Side-chain choices for a minibinder against a cobalamin-binding domain

A leucine on a surface loop is the landmark of this site on the target, a cobalamin B12-binding domain-containing protein. A second loop presents a phenylalanine, and two helices complete the surface. All complexes described here are computer models, and every binding outcome is a prediction drawn from them, not a measurement.

Target sequence: MNVASRGRVLVAKVGLDGHDRGVKVVARILRDAGYEVIYTGLFQTPDSVAASAVDEDVDVIGLSLLSGAHLTLAPAVVDKVREAGSEIPVVVGGIVPEQDIAELHAAGVAGVLTPGATAKDVVAAIDRAIGSRT

Starting minibinder, 87 residues: SEFIILNKQQKKNILIFFLYMYKKMIKKAKKYIKKKGKDKKSEKMLKIIKELKKRIKIANKDPSDVVLNELMKFTQDGFKEVMKLAQ

This is the structural model for those sequences.
Amino acid sequence: MNVASRGRVLVAKVGLDGHDRGVKVVARILRDAGYEVIYTGLFQTPDSVAASAVDEDVDVIGLSLLSGAHLTLAPAVVDKVREAGSEIPVVVGGIVPEQDIAELHAAGVAGVLTPGATAKDVVAAIDRAIGSRT
Amino acid sequence: SEFIILNKQQKKNILIFFLYMYKKMIKKAKKYIKKKGKDKKSEKMLKIIKELKKRIKIANKDPSDVVLNELMKFTQDGFKEVMKLAQ
Repeated sequence: MNVASRGRVLVAKVGLDGHDRGVKVVARILRDAGYEVIYTGLFQTPDSVAASAVDEDVDVIGLSLLSGAHLTLAPAVVDKVREAGSEIPVVVGGIVPEQDIAELHAAGVAGVLTPGATAKDVVAAIDRAIGSRT
Repeated sequence: SEFIILNKQQKKNILIFFLYMYKKMIKKAKKYIKKKGKDKKSEKMLKIIKELKKRIKIANKDPSDVVLNELMKFTQDGFKEVMKLAQ
């Protein structure tokens, strides 16, 4: 019996990055923190992520972007979610140069996690993203 | 950089992603040409995009791990170069 869920998180790897160890660790951290986590697998497109997020009625999307295409892919996910009529927040994790963080926020990304993020940092970023929907 | 063994669903997803990136690169090159006209940079962009189209066609006919892994590297490198040229 699931007494209470802290929220539903879609965790997705968008792009050509085949490394999933980090995203599985993040999924485990969030599950241990009481979130319901849906992991879509590798090589997702912005279209497929947005469709899954809306279909699953998630509270937040966590994108893992280890490629150099984050300025194209993360905004594209945000755009597709909004085109579907949804306000689901998007959090980006991965190697993001400091100069690009502001650009991601300007594109509607709700949070950015860098590789130094602790388990507490991950949970706090997801909490903040969900809470910002007020 | 590492060679990846791909299952059937991963091959399907990655083929869709190559086409998505191809379309993004075309869009960027067209926007550049509209603003700056055709020049050596746009010629280089279009050569990359043309080669990508050819390789995607090959991958659709032979979606082996070798072909797909080579195309993954080409697509990543090509995308970076097109974005750099279009700055």

In the starting model, binder Ile14, Phe17 and Phe18 on helix 1 join Met72, Thr75 and Gln76 on helix 3 around target Leu16. Target Phe43 meets binder Leu6, Gln10, Asn13, Ile14 and Met72. Each variant is made from, and compared with, the best design so far, called the incumbent.

1. E2D+Q76R leaves predicted binding essentially unchanged. On helix 3, binder Arg76 does what glutamine does, lying against target Leu16 and hydrogen bonding to its backbone; both side chains are long and can donate hydrogen bonds. In the binder's opening loop, Asp2 gives up only a glancing contact with target His19. The starting design remains the incumbent.

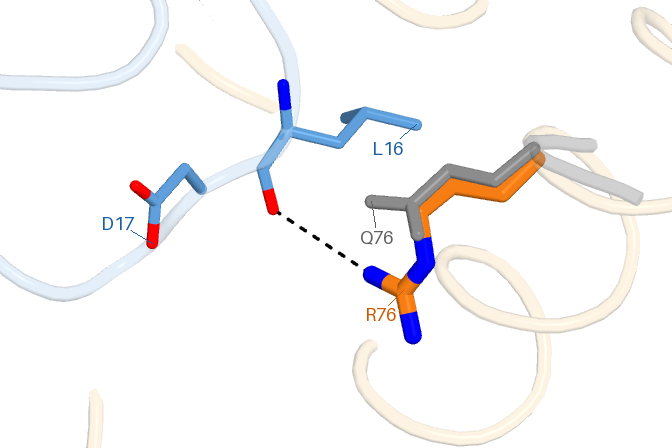
Q76R beside target Leu16 and Asp17, with the old side chain in gray, the new one in orange and the target's residues in blue. Throughout, dashed lines are the polar contacts of just the one model drawn; only those that persist from model to model count as bonds in the text.

2. Q76V+K80L comes out behind in the prediction. Valine cannot make the side-chain hydrogen bond that binder Gln76 offers the target Leu16 backbone, while binder Lys80 has no lasting target contact to lose. The variant cannot be placed reliably on the target, so the cause stays open.

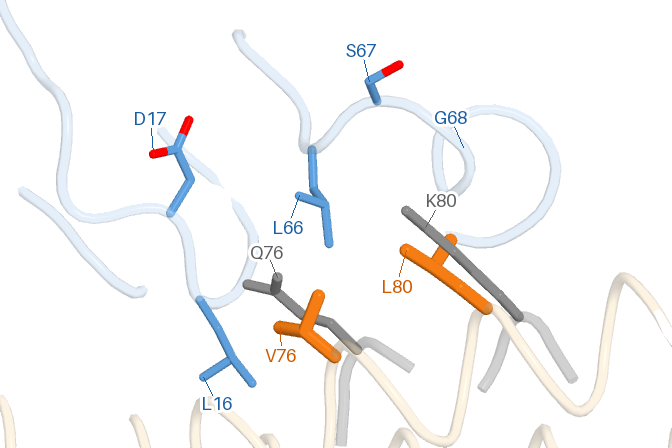
Q76V+K80L with target Leu16, Asp17 and Leu66 to Gly68.

3. With Q10F+N13S, predicted binding is greatly reduced. Both original helix 1 residues touch target Phe43, and binder Asn13 also hydrogen bonds to the backbone of target Leu42. Serine may be too short for that bond, or phenylalanine too bulky for its place, but the modeled complex is too uncertain to say.

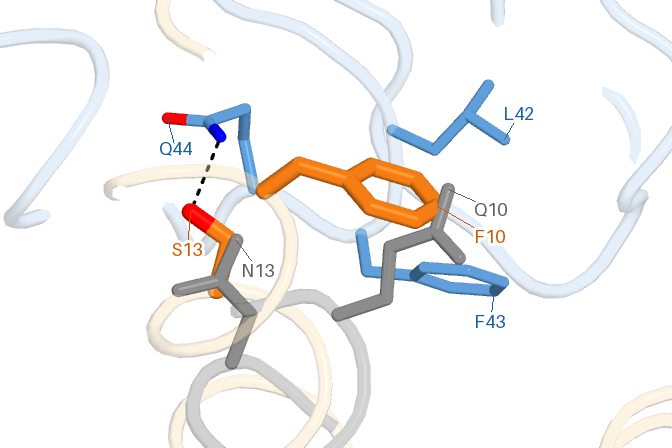
Q10F+N13S alongside target Leu42, Phe43 and Gln44.

4. F18D+Q76D falls far behind in the prediction. Binder Phe18 and Gln76 both contact target Leu16, and the mutations would put negative charges beside that nonpolar side chain. No dependable arrangement emerges, plausibly because carboxylates are costly to strip of water.

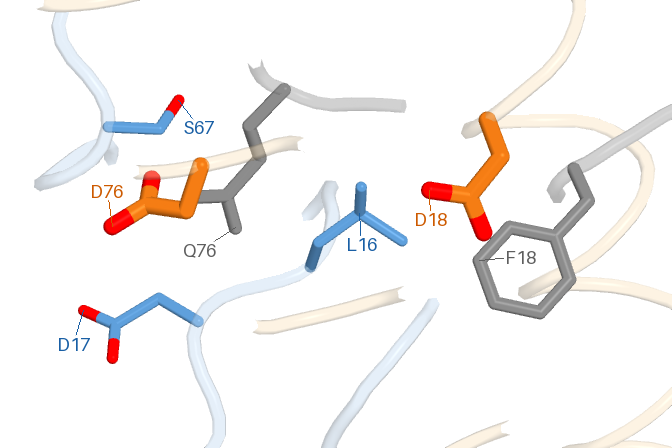
F18D+Q76D near target Leu16, Asp17 and Ser67.

5. For N13E+F17K+Y20F, predicted binding is sharply reduced. In the incumbent, binder Phe17 sits among target Gly15, Leu16, Thr45 and Leu73, and binder Tyr20 rests on target Pro46 and Leu73. A lysine in these largely nonpolar surroundings is one suspect, and losing the amide of binder Asn13 is another. The new contacts cannot be read with confidence.

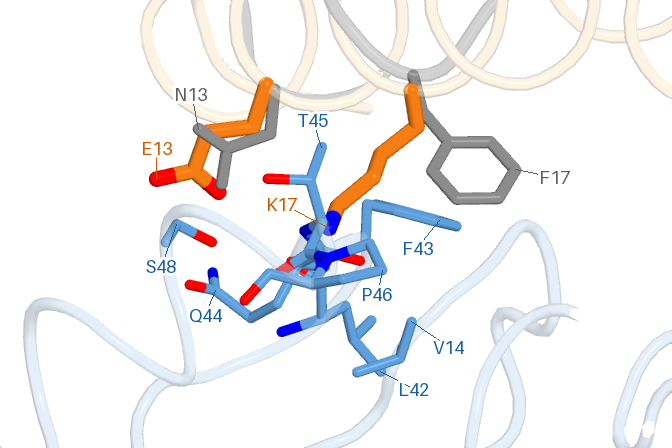
N13E and F17K laid onto the incumbent's pose, near target Val14, Phe43, Thr45 and Pro46.

6. E2T+F18D also comes out far behind in the prediction, with no trustworthy placement on the target. Binder Glu2 only grazes target His19, so the likelier cause is trading the ring against target Leu16 for a charge, as in variant 4. The starting design is still the incumbent.

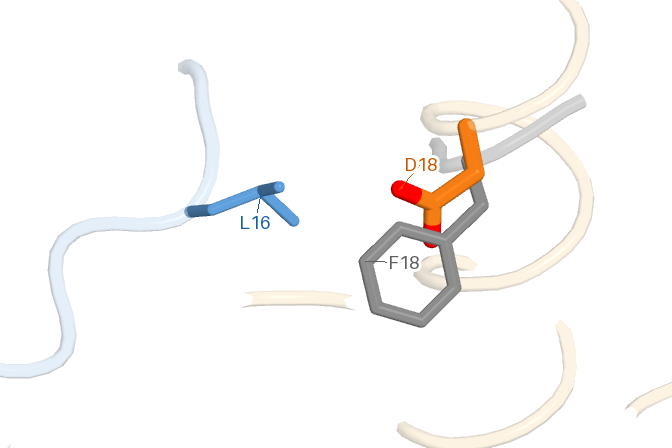
F18D next to target Leu16.

7. F17L greatly improves predicted binding. Binder Leu17 keeps the contacts with target Gly15, Leu16 and Thr45, leaves Leu73, and picks up Phe43 and Gln44. Binder Asn13 moves its hydrogen bond from the backbone of target Leu42 to that of Phe43, and now leans on Thr45. Binder Ile4 gains target Phe43, while binder Phe79 loses target Thr72. This single mutation earns the credit, perhaps because a smaller nonpolar side chain lets helix 1 settle better against the target loops. The variant becomes the incumbent.

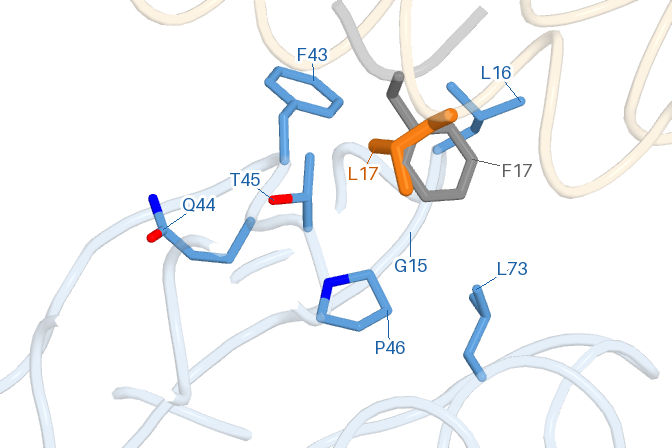
F17L among target Gly15, Leu16, Phe43, Gln44, Thr45 and Leu73.

8. I4F+L17V+F18V comes out ahead in the prediction. Binder Phe4 spans target Gly18 and Phe43, where isoleucine reaches only the latter. Binder Val17 trades target Phe43 and Gln44 for Leu73, and binder Val18 still touches target Leu16. Elsewhere, binder Met21 shifts from target Ala69 to Leu16, and binder Tyr20 adds target Ala76. Smaller central side chains may let their neighbors close in, though no one mutation can claim the gain. All three are carried forward.

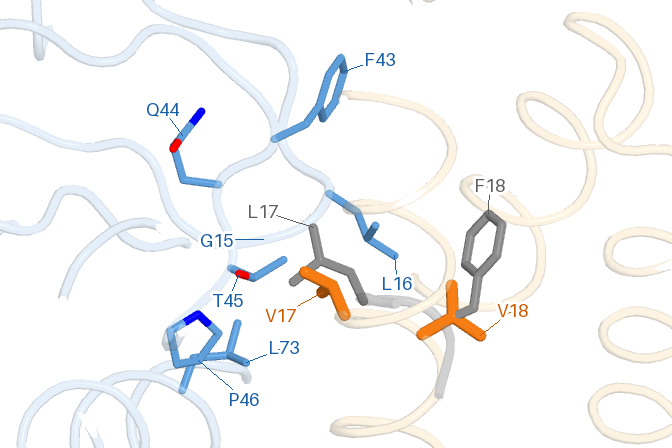
L17V and F18V with target Gly15, Leu16, Phe43, Thr45 and Leu73.

9. V17K drops far behind in the prediction. Binder Val17 is enclosed by target Gly15, Leu16, Thr45 and Leu73, none of which offers a countercharge. Lysine is probably too long and too polar for this space, although the model settles on no convincing complex.

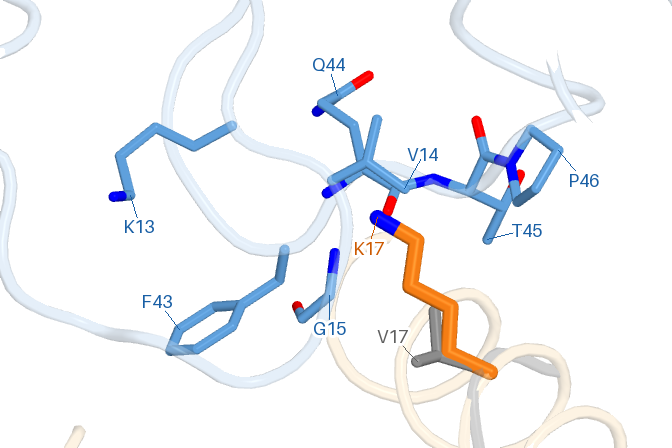
V17K laid onto the incumbent's pose, near target Val14, Gly15, Phe43 and Thr45.

10. Predicted binding is reduced by I14M. On helix 1, binder Ile14 sits against both target Leu16 and Phe43, whereas methionine only brushes them. Both side chains are nonpolar, which suggests that the compact, branched shape of isoleucine matters.

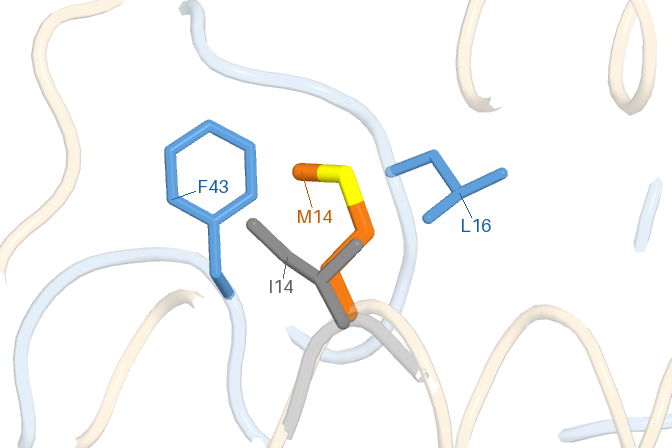
I14M with target Leu16 and Phe43.

11. I14F+K24H comes out behind in the prediction. Binder Phe14 retains target Leu16 and Phe43. Farther along helix 1, His24 keeps the contact with target Thr72 and adds a hydrogen bond to it. These contacts do not explain the loss, though a shape preference at binder position 14 would agree with variant 10.

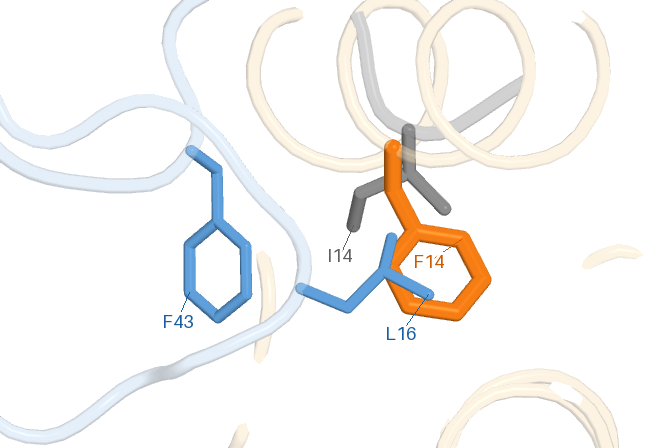
I14F beside target Leu16 and Phe43.

12. With K24A+Q76T, predicted binding is improved. Binder Ala24 touches target Thr72 just as lysine does. Binder Gln76, which in this incumbent contacts target Leu16 without the earlier hydrogen bond, gives way to a threonine that merely skims target Leu16 and Leu66. The contacts offer no clear reason for the gain; shorter side chains may cost less to hold still at the interface. Both mutations enter the incumbent.

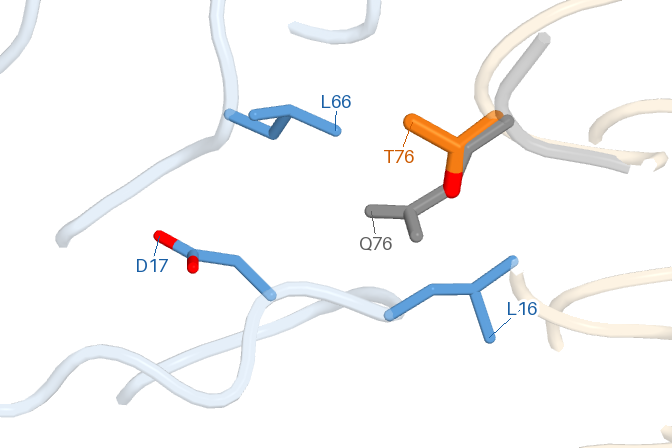
Q76T near target Leu16, Asp17 and Leu66.

13. Y20K reduces predicted binding. Binder Tyr20 lies across target Pro46, Leu73 and Ala76 and hydrogen bonds to Asp47. Lysine keeps only Pro46 and Ala76, and forms no salt bridge with that aspartate despite its opposite charge. A ring with a polar tip appears to suit this helical patch better.

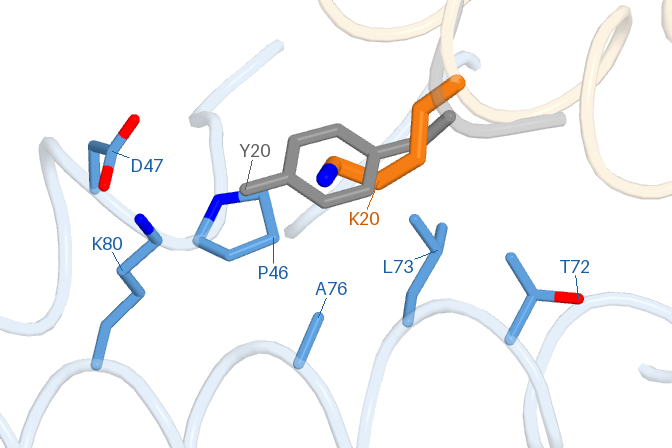
Y20K with target Pro46, Asp47, Leu73 and Ala76.

14. The prediction puts F4Y+V18L behind the incumbent. Binder Tyr4 keeps target Gly18 and Phe43 and adds a hydrogen bond to the Gly18 backbone, while binder Leu18 still meets target Leu16. No lost contact accounts for the result. The hydroxyl may not repay the cost of leaving water, or leucine may fit less neatly than valine.

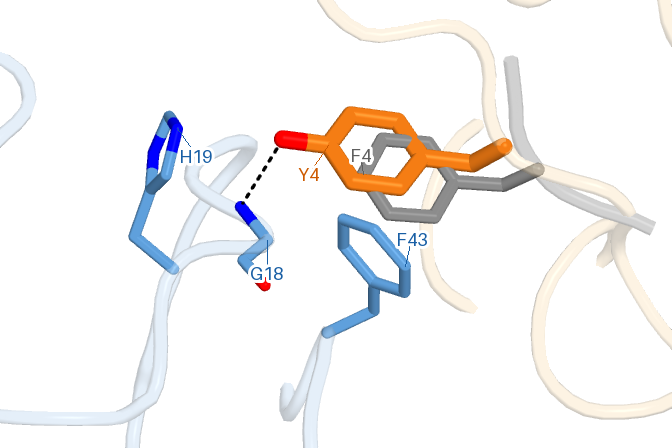
F4Y alongside target Gly18, His19 and Phe43.

15. F4L+I14R greatly reduces predicted binding. Binder Leu4 holds target Phe43 but loses Gly18, and binder Met72 parts from target Phe43. Binder Arg14 keeps target Leu16 and Phe43 and hydrogen bonds to the Gly15 backbone. That bond presumably cannot offset the lost packing and a charge placed between nonpolar side chains.

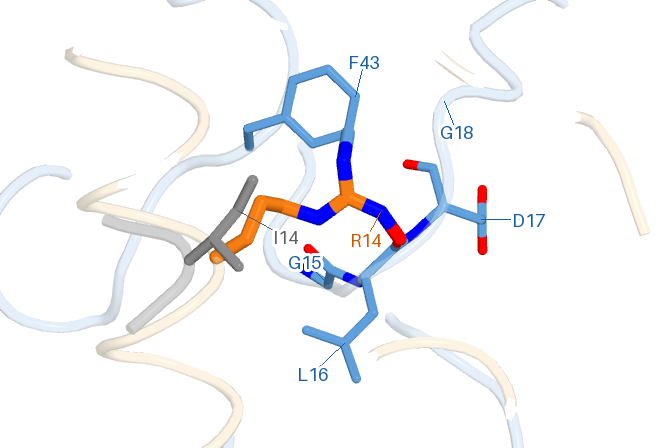
I14R among target Gly15, Leu16, Gly18 and Phe43.

16. F4V+I14L+Y20W lands far behind in the prediction. Binder Val4 no longer reaches target Gly18, and binder Leu14 loses target Phe43 and scarcely meets Leu16. Binder Trp20 keeps the tyrosine's packing and extends to target Lys80, but lacks the hydrogen bond to target Asp47. Each mutation gives something up, so any could contribute.

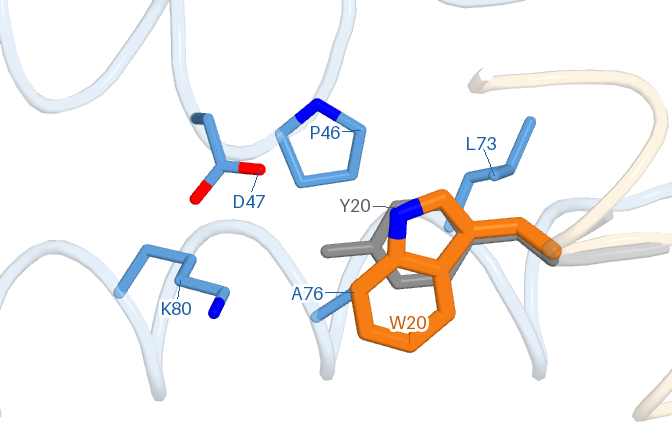
Y20W with target Pro46, Asp47, Leu73, Ala76 and Lys80.

17. For I16V+F79I, predicted binding is reduced. On helix 1, binder Val16 preserves the isoleucine's contact with target Thr45. On helix 3, binder Phe79 covers target Gly68 and Ala69, but Ile79 reaches only the glycine. A broad ring may suit these small residues better, though the two mutations are not tested separately.

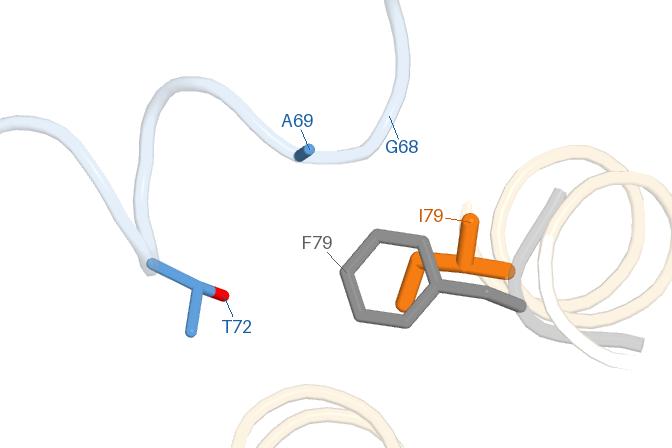
F79I near target Gly68, Ala69 and Thr72.

18. V17K, now made in the incumbent from variant 12, again comes out far behind in the prediction. Where valine touches target Gly15, Leu16 and Thr45, lysine also reaches Val14, Phe43 and Gln44, and hydrogen bonds to the target backbone at Val14, Gly15 and Gln44. However, binder Ile14 and Met72 both lose target Leu16, and binder Tyr20 gains target Thr72 but loses its bond to Asp47. Burying a charge and disturbing the neighbors apparently costs more than the new bonds return.

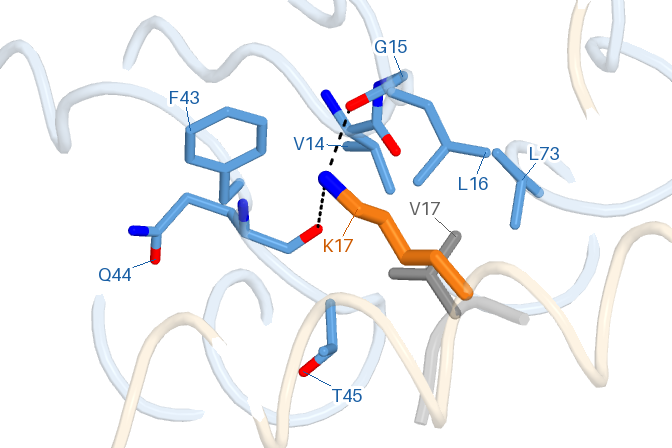
V17K among target Val14, Gly15, Leu16, Phe43, Gln44 and Thr45.

The best design overall is variant 12, which differs from the start by I4F+F17V+F18V+K24A+Q76T. It comes out far ahead of the start in the prediction, and its interface is modeled with confidence.

Final sequence: SEFFILNKQQKKNILIVVLYMYKAMIKKAKKYIKKKGKDKKSEKMLKIIKELKKRIKIANKDPSDVVLNELMKFTTDGFKEVMKLAQ

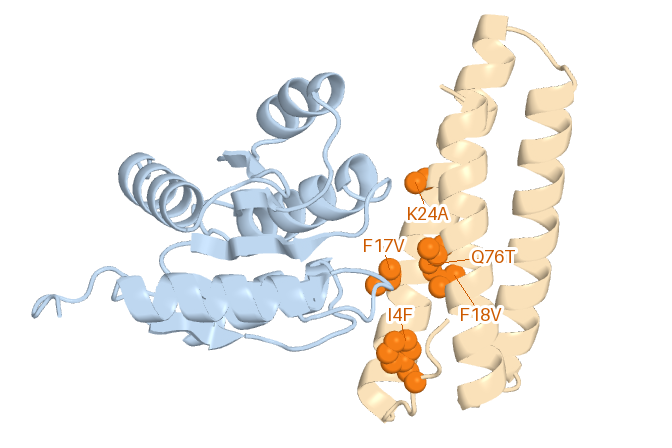
The whole final complex, with the target in pale blue, the binder in pale orange and the side chains that differ from the start as orange spheres.

The predictions favor a binder that fits closely around target Leu16 and Phe43, mainly with nonpolar side chains. Binder Ile14 and Met72 bridge the two. Binder Val17, Val18, Met21 and Thr75 surround the leucine, while Phe4, Leu6 and Gln10 cover the phenylalanine. The clearest preferences are for a modest aliphatic side chain at binder position 17, either leucine or valine, and for isoleucine at 14, where every variant with a replacement falls behind.

Around that center, the favored design uses Asn13 to hydrogen bond to the target backbone, and Tyr20 to combine packing with a bond to target Asp47. It lays phenylalanines at binder positions 4 and 79 over glycine-containing target loops and has small residues at 24 and 76. Apart from Tyr20, these outer preferences rest on combined mutations and are less certain.

The predictions disfavor charges at binder positions 14, 17 and 18, and a bulky ring at 17. They also give little reason to pursue an extra hydrogen bond at the expense of the nonpolar fit around target Leu16 and Phe43.